# Mutating a nanobody against an ArsC family transcriptional regulator

The target was an ArsC family transcriptional regulator from Bacteroidota.

Target sequence: MIVYGIKSCDTVKKSTEWLKGHKLQFEFHDYKSKGISKEKLREWTSQVSWEVLVNKKGTTWRNLDESVKNKIVDVESAVELMKEHTSLIKRPVIEDNGQIIVVGFNEKEYAEKLS

Starting nanobody, numbered sequentially: QVQLVESGGGLVQAGDSLRLSCAASGRTISAARQGWFRQALGKEREFVAVIRGIRGKTYYTDSVKGRFTISRDNAKNTVYLQMNSLKPEDTAVYYCARKDFFIGVPYYSEGGYDYWGQGTQVTVSS

Folding the sequences together gives this model.
């Protein structure tokens, strides 16, 4: 089981603390130190809508030029953007054997999916 | 798109066993909520059983506890309902159902599922 995110993010900390408290083993993939491949992003966008994966609530999104934002209209443009700006990928993403289990942190969903 | 197809229904005598299968097409989601519902003639569709999460936790409606067992085979993308000690009141159309992500509705509610099969008839005679 792999947790993708940014270690300093409060939502990611809540997620990893929940997993530890439930004695679930996981590896952590830090977007900032390791980046992410386009191939992995395409695997994810085949499982969930790219709109689900793009983080539009942070400063990175707010600081993009409107011309850049207006070009994000499909899977490939979203993959390119997320590859270039990993802070635009929602976090955490929990993957098990190549399958997305959860996106973000919701305690009820975690309890159903992971416990 | 996920499609679900039930099989294994039929006519049996009280006390007999049946195993229903729910084969899914499309992606396998190991932590998905996968359940069985049934609808007897003239009645509302009711919850029977669910298997969910990466650990495969199971829950059953009270009337089938100890008689029915839900299981799954993720390699075959298939969910099973083993029905033992069948009774005439188990007569119904049995539907399988699945939800992959964004769980916010209870597992015993029809609204807790996105994908539904077409159903398989189970008839238990006296």
């Amino acid at each position: 089981m792999i947790v993708y995110g940014i270690k300093s993010c409060d939502t990611v900390k809540k997620s990893t603390e929940w997993l530890k408290g439930h004695k679930l083993q996981f590896e952590f993939h830090d977007y900032k130190s390791k980046g992410i491949s386009k191939e992995k992003l395409r695997e994810w966008t085949s499982q969930v809508s790219w709109e689900v994966l793009v983080n539009k609530k942070g400063t990175t999104w707010r600081n993009l030029d409107e011309s850049v934002k207006n070009k994000i209209v499909d899977v490939e443009s979203a993959v390119e953007l997320m590859k270039e700006h990993t802070s635009l990928i929602k976090r955490p993403v929990i993957e098990d054997n190549g399958q997305i289990i959860v996106v973000g942190f919701n305690e009820k969903e975690y309890a159903e999916k992971l416990s | 798109q996920v499609q679900l197809v039930e099989s294994g229904g039929g006519l049996v005598q009280a006390g007999d066993s049946l195993r229903l299968s729910c084969a899914a097409s499309g992606r396998t989601i190991s932590a998905a909520r996968q359940g069985w519902f049934r609808q007897a003639l003239g009645k509302e569709r009711e919850f029977v059983a669910v298997i969910r999460g990466i650990r495969g936790k199971t829950y059953y409606t009270d009337s089938v506890k100890g008689r029915f067992t839900i299981s799954r085979d993720n390699a075959k993308n298939t969910v099973y309902l083993q029905m033992n000690s069948l009774k005439p009141e188990d007569t119904a159309v049995y539907y399988c159902a699945r939800k992959d992500f964004f769980i916010g509705v209870p597992y015993y509610s029809e609204g807790g599922y996105d994908y539904w099969g077409q159903g398989t008839q189970v008839t238990v005679s006296s």

Nothing was measured in a lab; all structures and binding effects here are computed predictions.

## Round 1: Ile29Gly and Ile103Trp

Ile29Gly in CDR1 with Ile103Trp in CDR3 sharply decreased predicted affinity. Ile29 had only grazed target Gln99, while Ile103 had rested against Glu112 and Lys113 on a target helix. The variant had no reliable docked position, so neither glycine's flexibility nor tryptophan's bulk could be singled out.

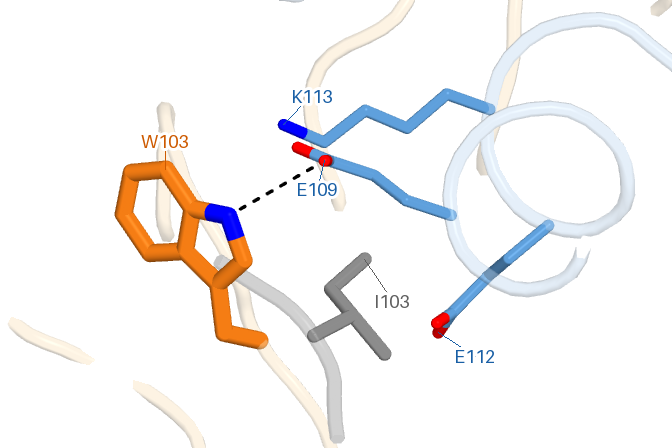
Ile103Trp near target Glu109, Glu112 and Lys113, with the old side chain gray, the new one orange and target residues blue. These views use one predicted model apiece and draw its polar contacts as dashes; the text counts only contacts that most of the models share.

## Round 2: Arg33Val and Phe101Tyr

The calculation strongly disfavored Arg33Val with Phe101Tyr, leaving the starting design as the baseline. Valine could not replace Arg33's salt bridge to target Glu112, and tyrosine added a hydroxyl to a ring that had lain against the target's hydrophobic Val48, Ile100 and Ile101. Either might have hurt, but no dependable complex emerged.

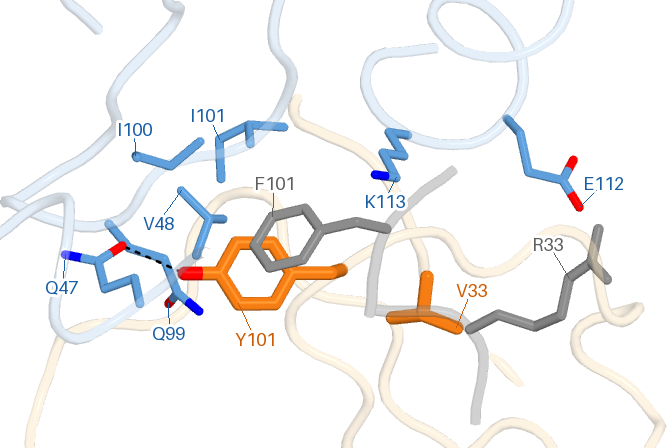
Phe101Tyr and Arg33Val with target Val48, Ile100, Ile101 and Glu112.

## Round 3: Ser30Tyr, Arg52Met and Phe101Gly

Predicted affinity increased with Ser30Tyr, Arg52Met and Phe101Gly, and all three entered the baseline. Tyr30 kept serine's backbone hydrogen bond to target Gln99 and added packing against that strand residue. In CDR2, Met52 still leaned on target Glu112, without arginine's salt bridge. Gly101 gave up the ring's hydrophobic contacts but formed a backbone hydrogen bond to target Lys113.

Nearby, the binder's Phe102 settled against target Lys108 and Glu109 as Ile103 let go. Glycine may have helped CDR3 rearrange, though its contribution was not isolated.

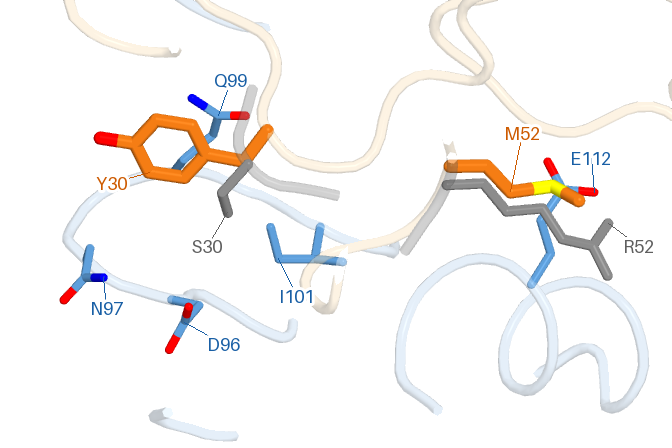
Ser30Tyr and Arg52Met beside target Asp96, Gln99 and Glu112.

## Round 4: Ile29Asp and Gly104Glu

Ile29Asp and Gly104Glu were favored by the calculation and carried forward. Asp29 turned a glancing contact with target Gln99 into a hydrogen bond. Glu104 packed against target Lys108 and formed a salt bridge with it, where glycine had made no lasting contact. These polar pairings apparently outweighed the backbone hydrogen bonds lost by the binder's Thr28 and Asp100.

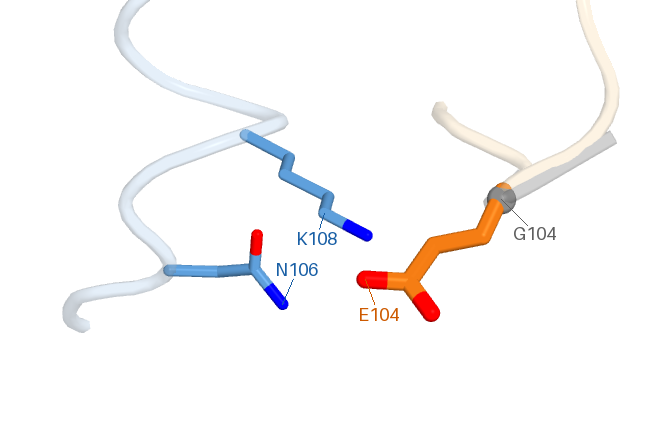
Gly104Glu beside target Asn106 and Lys108.

## Round 5: Tyr30Thr, Ala31Arg and Gly101His

Combining Tyr30Thr, Ala31Arg and Gly101His caused a large decrease in predicted affinity. In the baseline, Tyr30 hydrogen-bonded to both the side chain and backbone of target Asp96; the shorter threonine merely brushed target Gln99. Arg31 touched target Ile101, as alanine had, and His101 lost glycine's bond to target Lys113. New backbone bonds elsewhere did not appear to compensate.

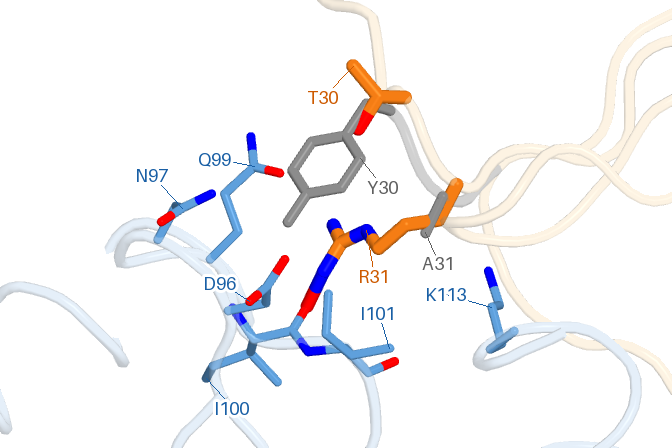
Ala31Arg and Tyr30Thr with target Asp96, Gln99 and Ile101.

## Round 6: Gly101Lys and Glu104Met

Gly101Lys with Glu104Met was heavily disfavored by the calculation, and the nanobody could not be placed with confidence. Methionine removed the charge that had paired with target Lys108, while lysine put a long, positive side chain where glycine had bonded to target Lys113. Repulsion was plausible but unconfirmed.

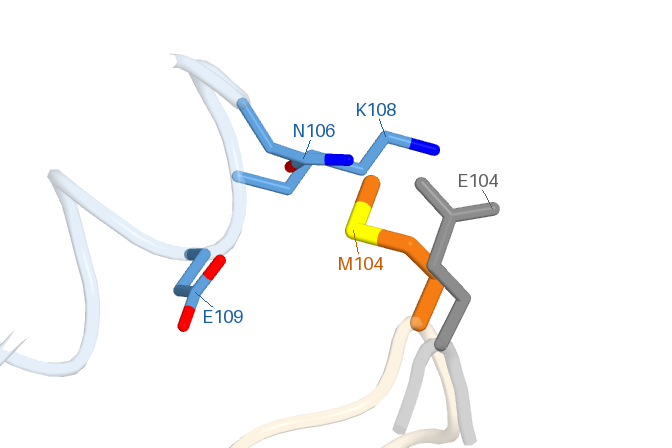
Glu104Met, overlaid on the baseline pose, near target Lys108 and Glu109.

## Round 7: Ala31Val, Met52Lys and Phe102Tyr

Predicted affinity decreased with Ala31Val, Met52Lys and Phe102Tyr. Val31 added contact with target Lys113, Lys52 restored a salt bridge to target Glu112, and Tyr102 kept phenylalanine's packing along the helix. Elsewhere, the binder's Ile54 traded target Ile101 for Asp96, and its Lys57 lost a hydrogen bond to target Ala111. Those losses may have mattered, since the mutated residues' own contacts did not explain the decline.

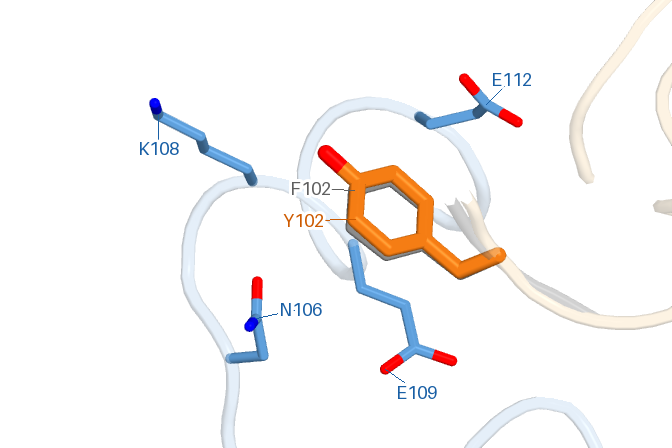
Phe102Tyr against target Lys108, Glu109 and Glu112.

## Round 8: Arg55Phe, Phe102Leu and Glu104Trp

Arg55Phe, Phe102Leu and Glu104Trp left predicted affinity essentially unchanged and were not kept. Phe55 extended arginine's contact with target Ser115 to the hydrophobic Leu24 and Leu114. Leu102 left the helix for target Val52, while Trp104 covered target Lys108 and Glu109 and hydrogen-bonded to Glu112. The new packing seemed to balance the loss of Glu104's salt bridge and of the contacts made by the binder's Ala31 and Gly101.

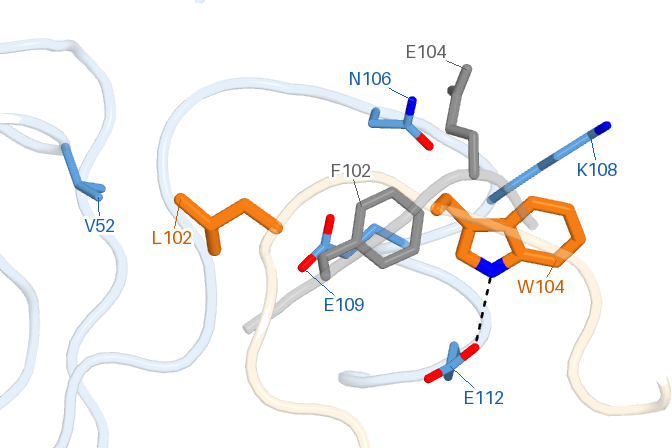
Phe102Leu and Glu104Trp with target Val52, Lys108, Glu109 and Glu112, the old binder overlaid on the new pose.

## Round 9: Ile54Glu, Arg55Phe and Gly101Asn

With Ile54Glu, Arg55Phe and Gly101Asn, predicted affinity decreased steeply and no trustworthy pose remained. Ile54 had nestled against target Ile101 and Leu114, an unpromising place for a carboxylate, and Gly101 had bonded to target Lys113. Because Phe55 had been tolerated in round 8, the other two mutations were likelier causes.

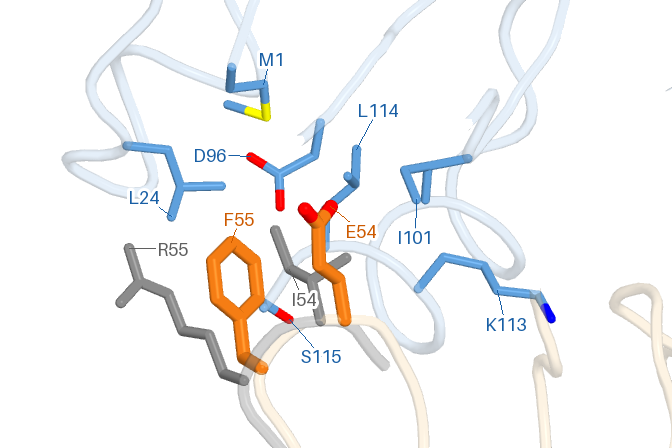
Ile54Glu and Arg55Phe, overlaid on the baseline pose, near target Leu24, Ile101, Leu114 and Ser115.

## Round 10: Thr28Ser and Glu104Arg

The calculation disfavored Thr28Ser with Glu104Arg. Ser28 skimmed target Gln99 just as threonine had, but Arg104 made no stable contact, plausibly because it now shared the charge of target Lys108. The binder's Phe102 also came off the helix, and Ile103 took over part of that surface.

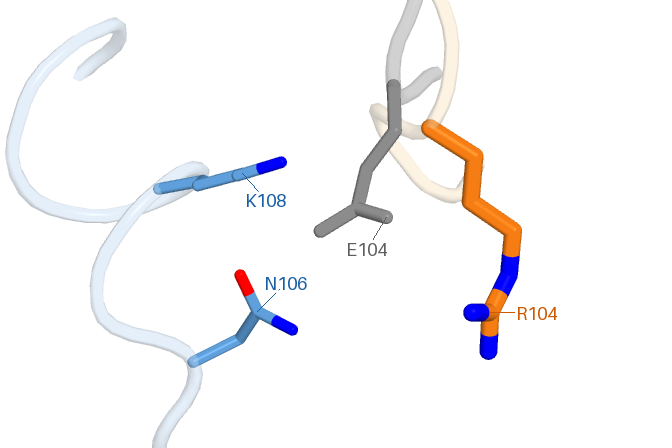
Glu104Arg near target Asn106 and Lys108.

## Round 11: Arg27Thr, Met52Arg and Ile54Lys

Arg27Thr, Met52Arg and Ile54Lys greatly decreased predicted affinity. Thr27 lost arginine's contact with target Gln47, while Arg52 and Lys54 formed salt bridges to target Glu112 and Asp96, respectively. Lys54 kept its backbone bond to target Lys113 but abandoned Ile101 and Leu114. The pose shifted, and the binder's Asp29 and Lys57 each lost a hydrogen bond. The added charge pairs seemed a poor trade for the original fit.

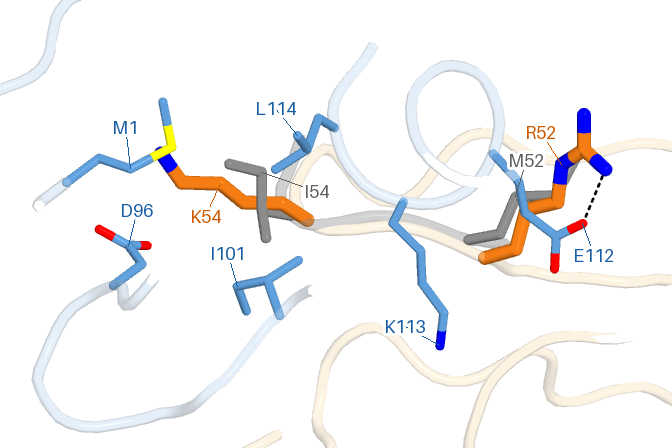
Ile54Lys and Met52Arg with target Asp96, Ile101, Glu112 and Leu114.

## Round 12: Thr28Asn, Gly53Met and Glu104Arg

Thr28Asn, Gly53Met and Glu104Arg were strongly disfavored by the calculation, which found no convincing pose. Thr28 had been peripheral, and Gly53 had lightly touched target Glu112 and Lys113. Since Arg104 had still allowed docking in round 10, crowding by Met53 was a possible further problem.

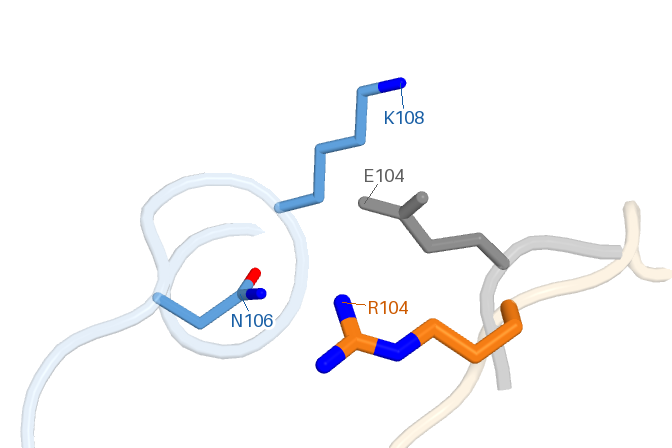
Glu104Arg, overlaid on the baseline pose, beside target Asn106 and Lys108.

## Round 13: Gly53Tyr, Phe102Tyr and Glu104Tyr

A large decrease in predicted affinity followed Gly53Tyr, Phe102Tyr and Glu104Tyr, and the binding geometry was uncertain. Tyr104 could not form glutamate's salt bridge to target Lys108, but earlier variants had docked with an aromatic residue there or with Tyr102. That pointed tentatively to limited room at binder position 53.

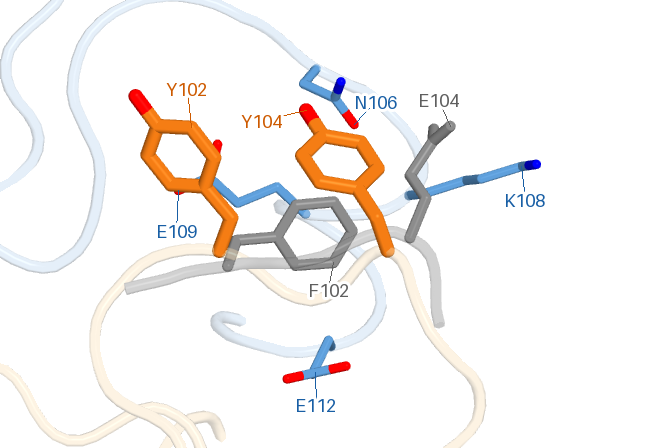
Phe102Tyr and Glu104Tyr, overlaid on the baseline pose, near target Lys108, Glu109 and Glu112.

## Round 14: Ala31Tyr, Ile54Tyr and Phe102Trp

The calculation heavily disfavored Ala31Tyr, Ile54Tyr and Phe102Trp. Each larger side chain touched more of the target: Tyr31 added Gln99 and Ile100, Tyr54 reached Met1 and hydrogen-bonded to Asp96, and Trp102 reached Asn106 and hydrogen-bonded to Glu112. However, the binder's Tyr30 lost its bonds to target Asp96, and Asp29 switched from target Gln99 to Lys113. The added bulk may have displaced better interactions.

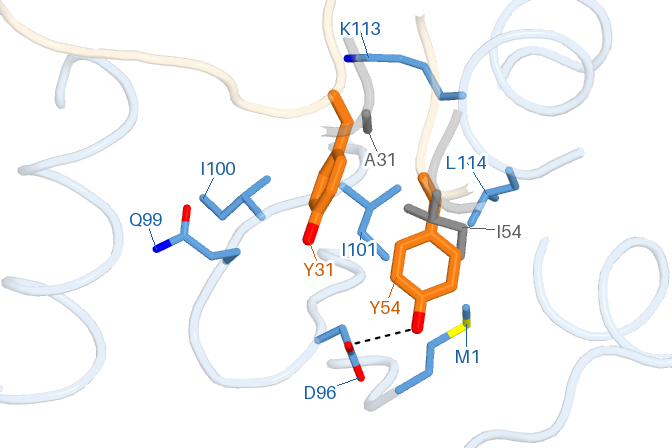
Ile54Tyr and Ala31Tyr with target Met1, Asp96, Gln99, Ile100 and Ile101.

## Round 15: Arg27Ser, Arg55Lys and Asp100Glu

Arg27Ser, Arg55Lys and Asp100Glu increased predicted affinity and joined the baseline. Their own contacts did not show why: Ser27 let go of target Gln47, Lys55 rested on target Ser115 as arginine had, and neither acid at binder position 100 held a contact.

The benefit may have come through CDR1. Thr28 gained a hydrogen bond to target Gln99, Asp29 exchanged its own bond there for a salt bridge to target Lys113, and Tyr30 added packing against target Ile101.

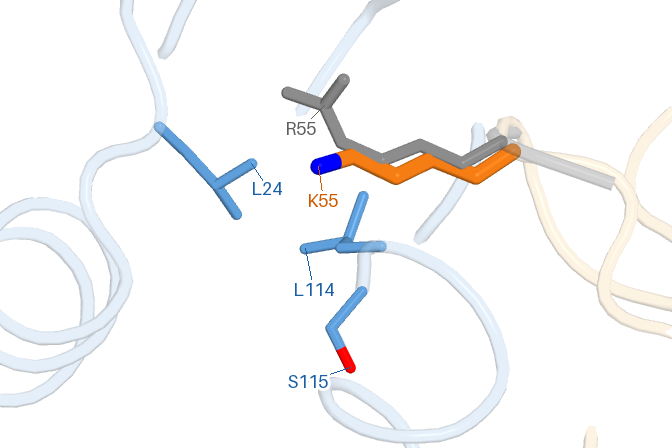
Arg55Lys near target Leu24, Leu114 and Ser115.

## The resulting design

The round 15 variant was the best overall, with a confidently modelled interface and far higher predicted affinity than the start. It carried Arg27Ser, Ile29Asp, Ser30Tyr, Arg52Met, Arg55Lys, Asp100Glu, Phe101Gly and Gly104Glu.

Final sequence: QVQLVESGGGLVQAGDSLRLSCAASGSTDYAARQGWFRQALGKEREFVAVIMGIKGKTYYTDSVKGRFTISRDNAKNTVYLQMNSLKPEDTAVYYCARKEGFIEVPYYSEGGYDYWGQGTQVTVSS

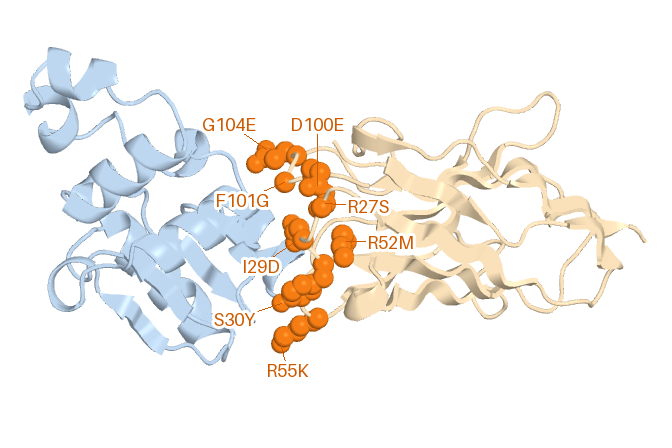
The whole final complex, with the target pale blue, the binder pale orange and side chains that differ from the start as orange spheres.

## What this target wants from a binder

Mutations always came in groups, so these preferences are inferences. Along the target's strands, the predictions favored Tyr30 reaching Asp96, Gln99 and Ile101, a polar Thr28 bonding to Gln99, and a small Ala31 against Ile101. They also favored a hydrophobic Ile54 against the target's Ile101 and Leu114, with Lys55 and Lys57 beside its Ser115.

Along the target's helix, they favored Asp29 opposite Lys113, Arg33 and a neutral Met52 at Glu112, and Phe102 lying across Lys108, Glu109 and Glu112. Glutamate suited binder position 104, although it only packed against target Lys108 in the final model, and tryptophan was tolerated there alongside other mutations.

The predictions argued against replacing the binder's Gly53 or Gly101, putting charge or extra bulk at its position 54, and placing arginine at its position 104. Extra salt bridges and larger side chains were generally disfavored when they cost existing packing and hydrogen bonds.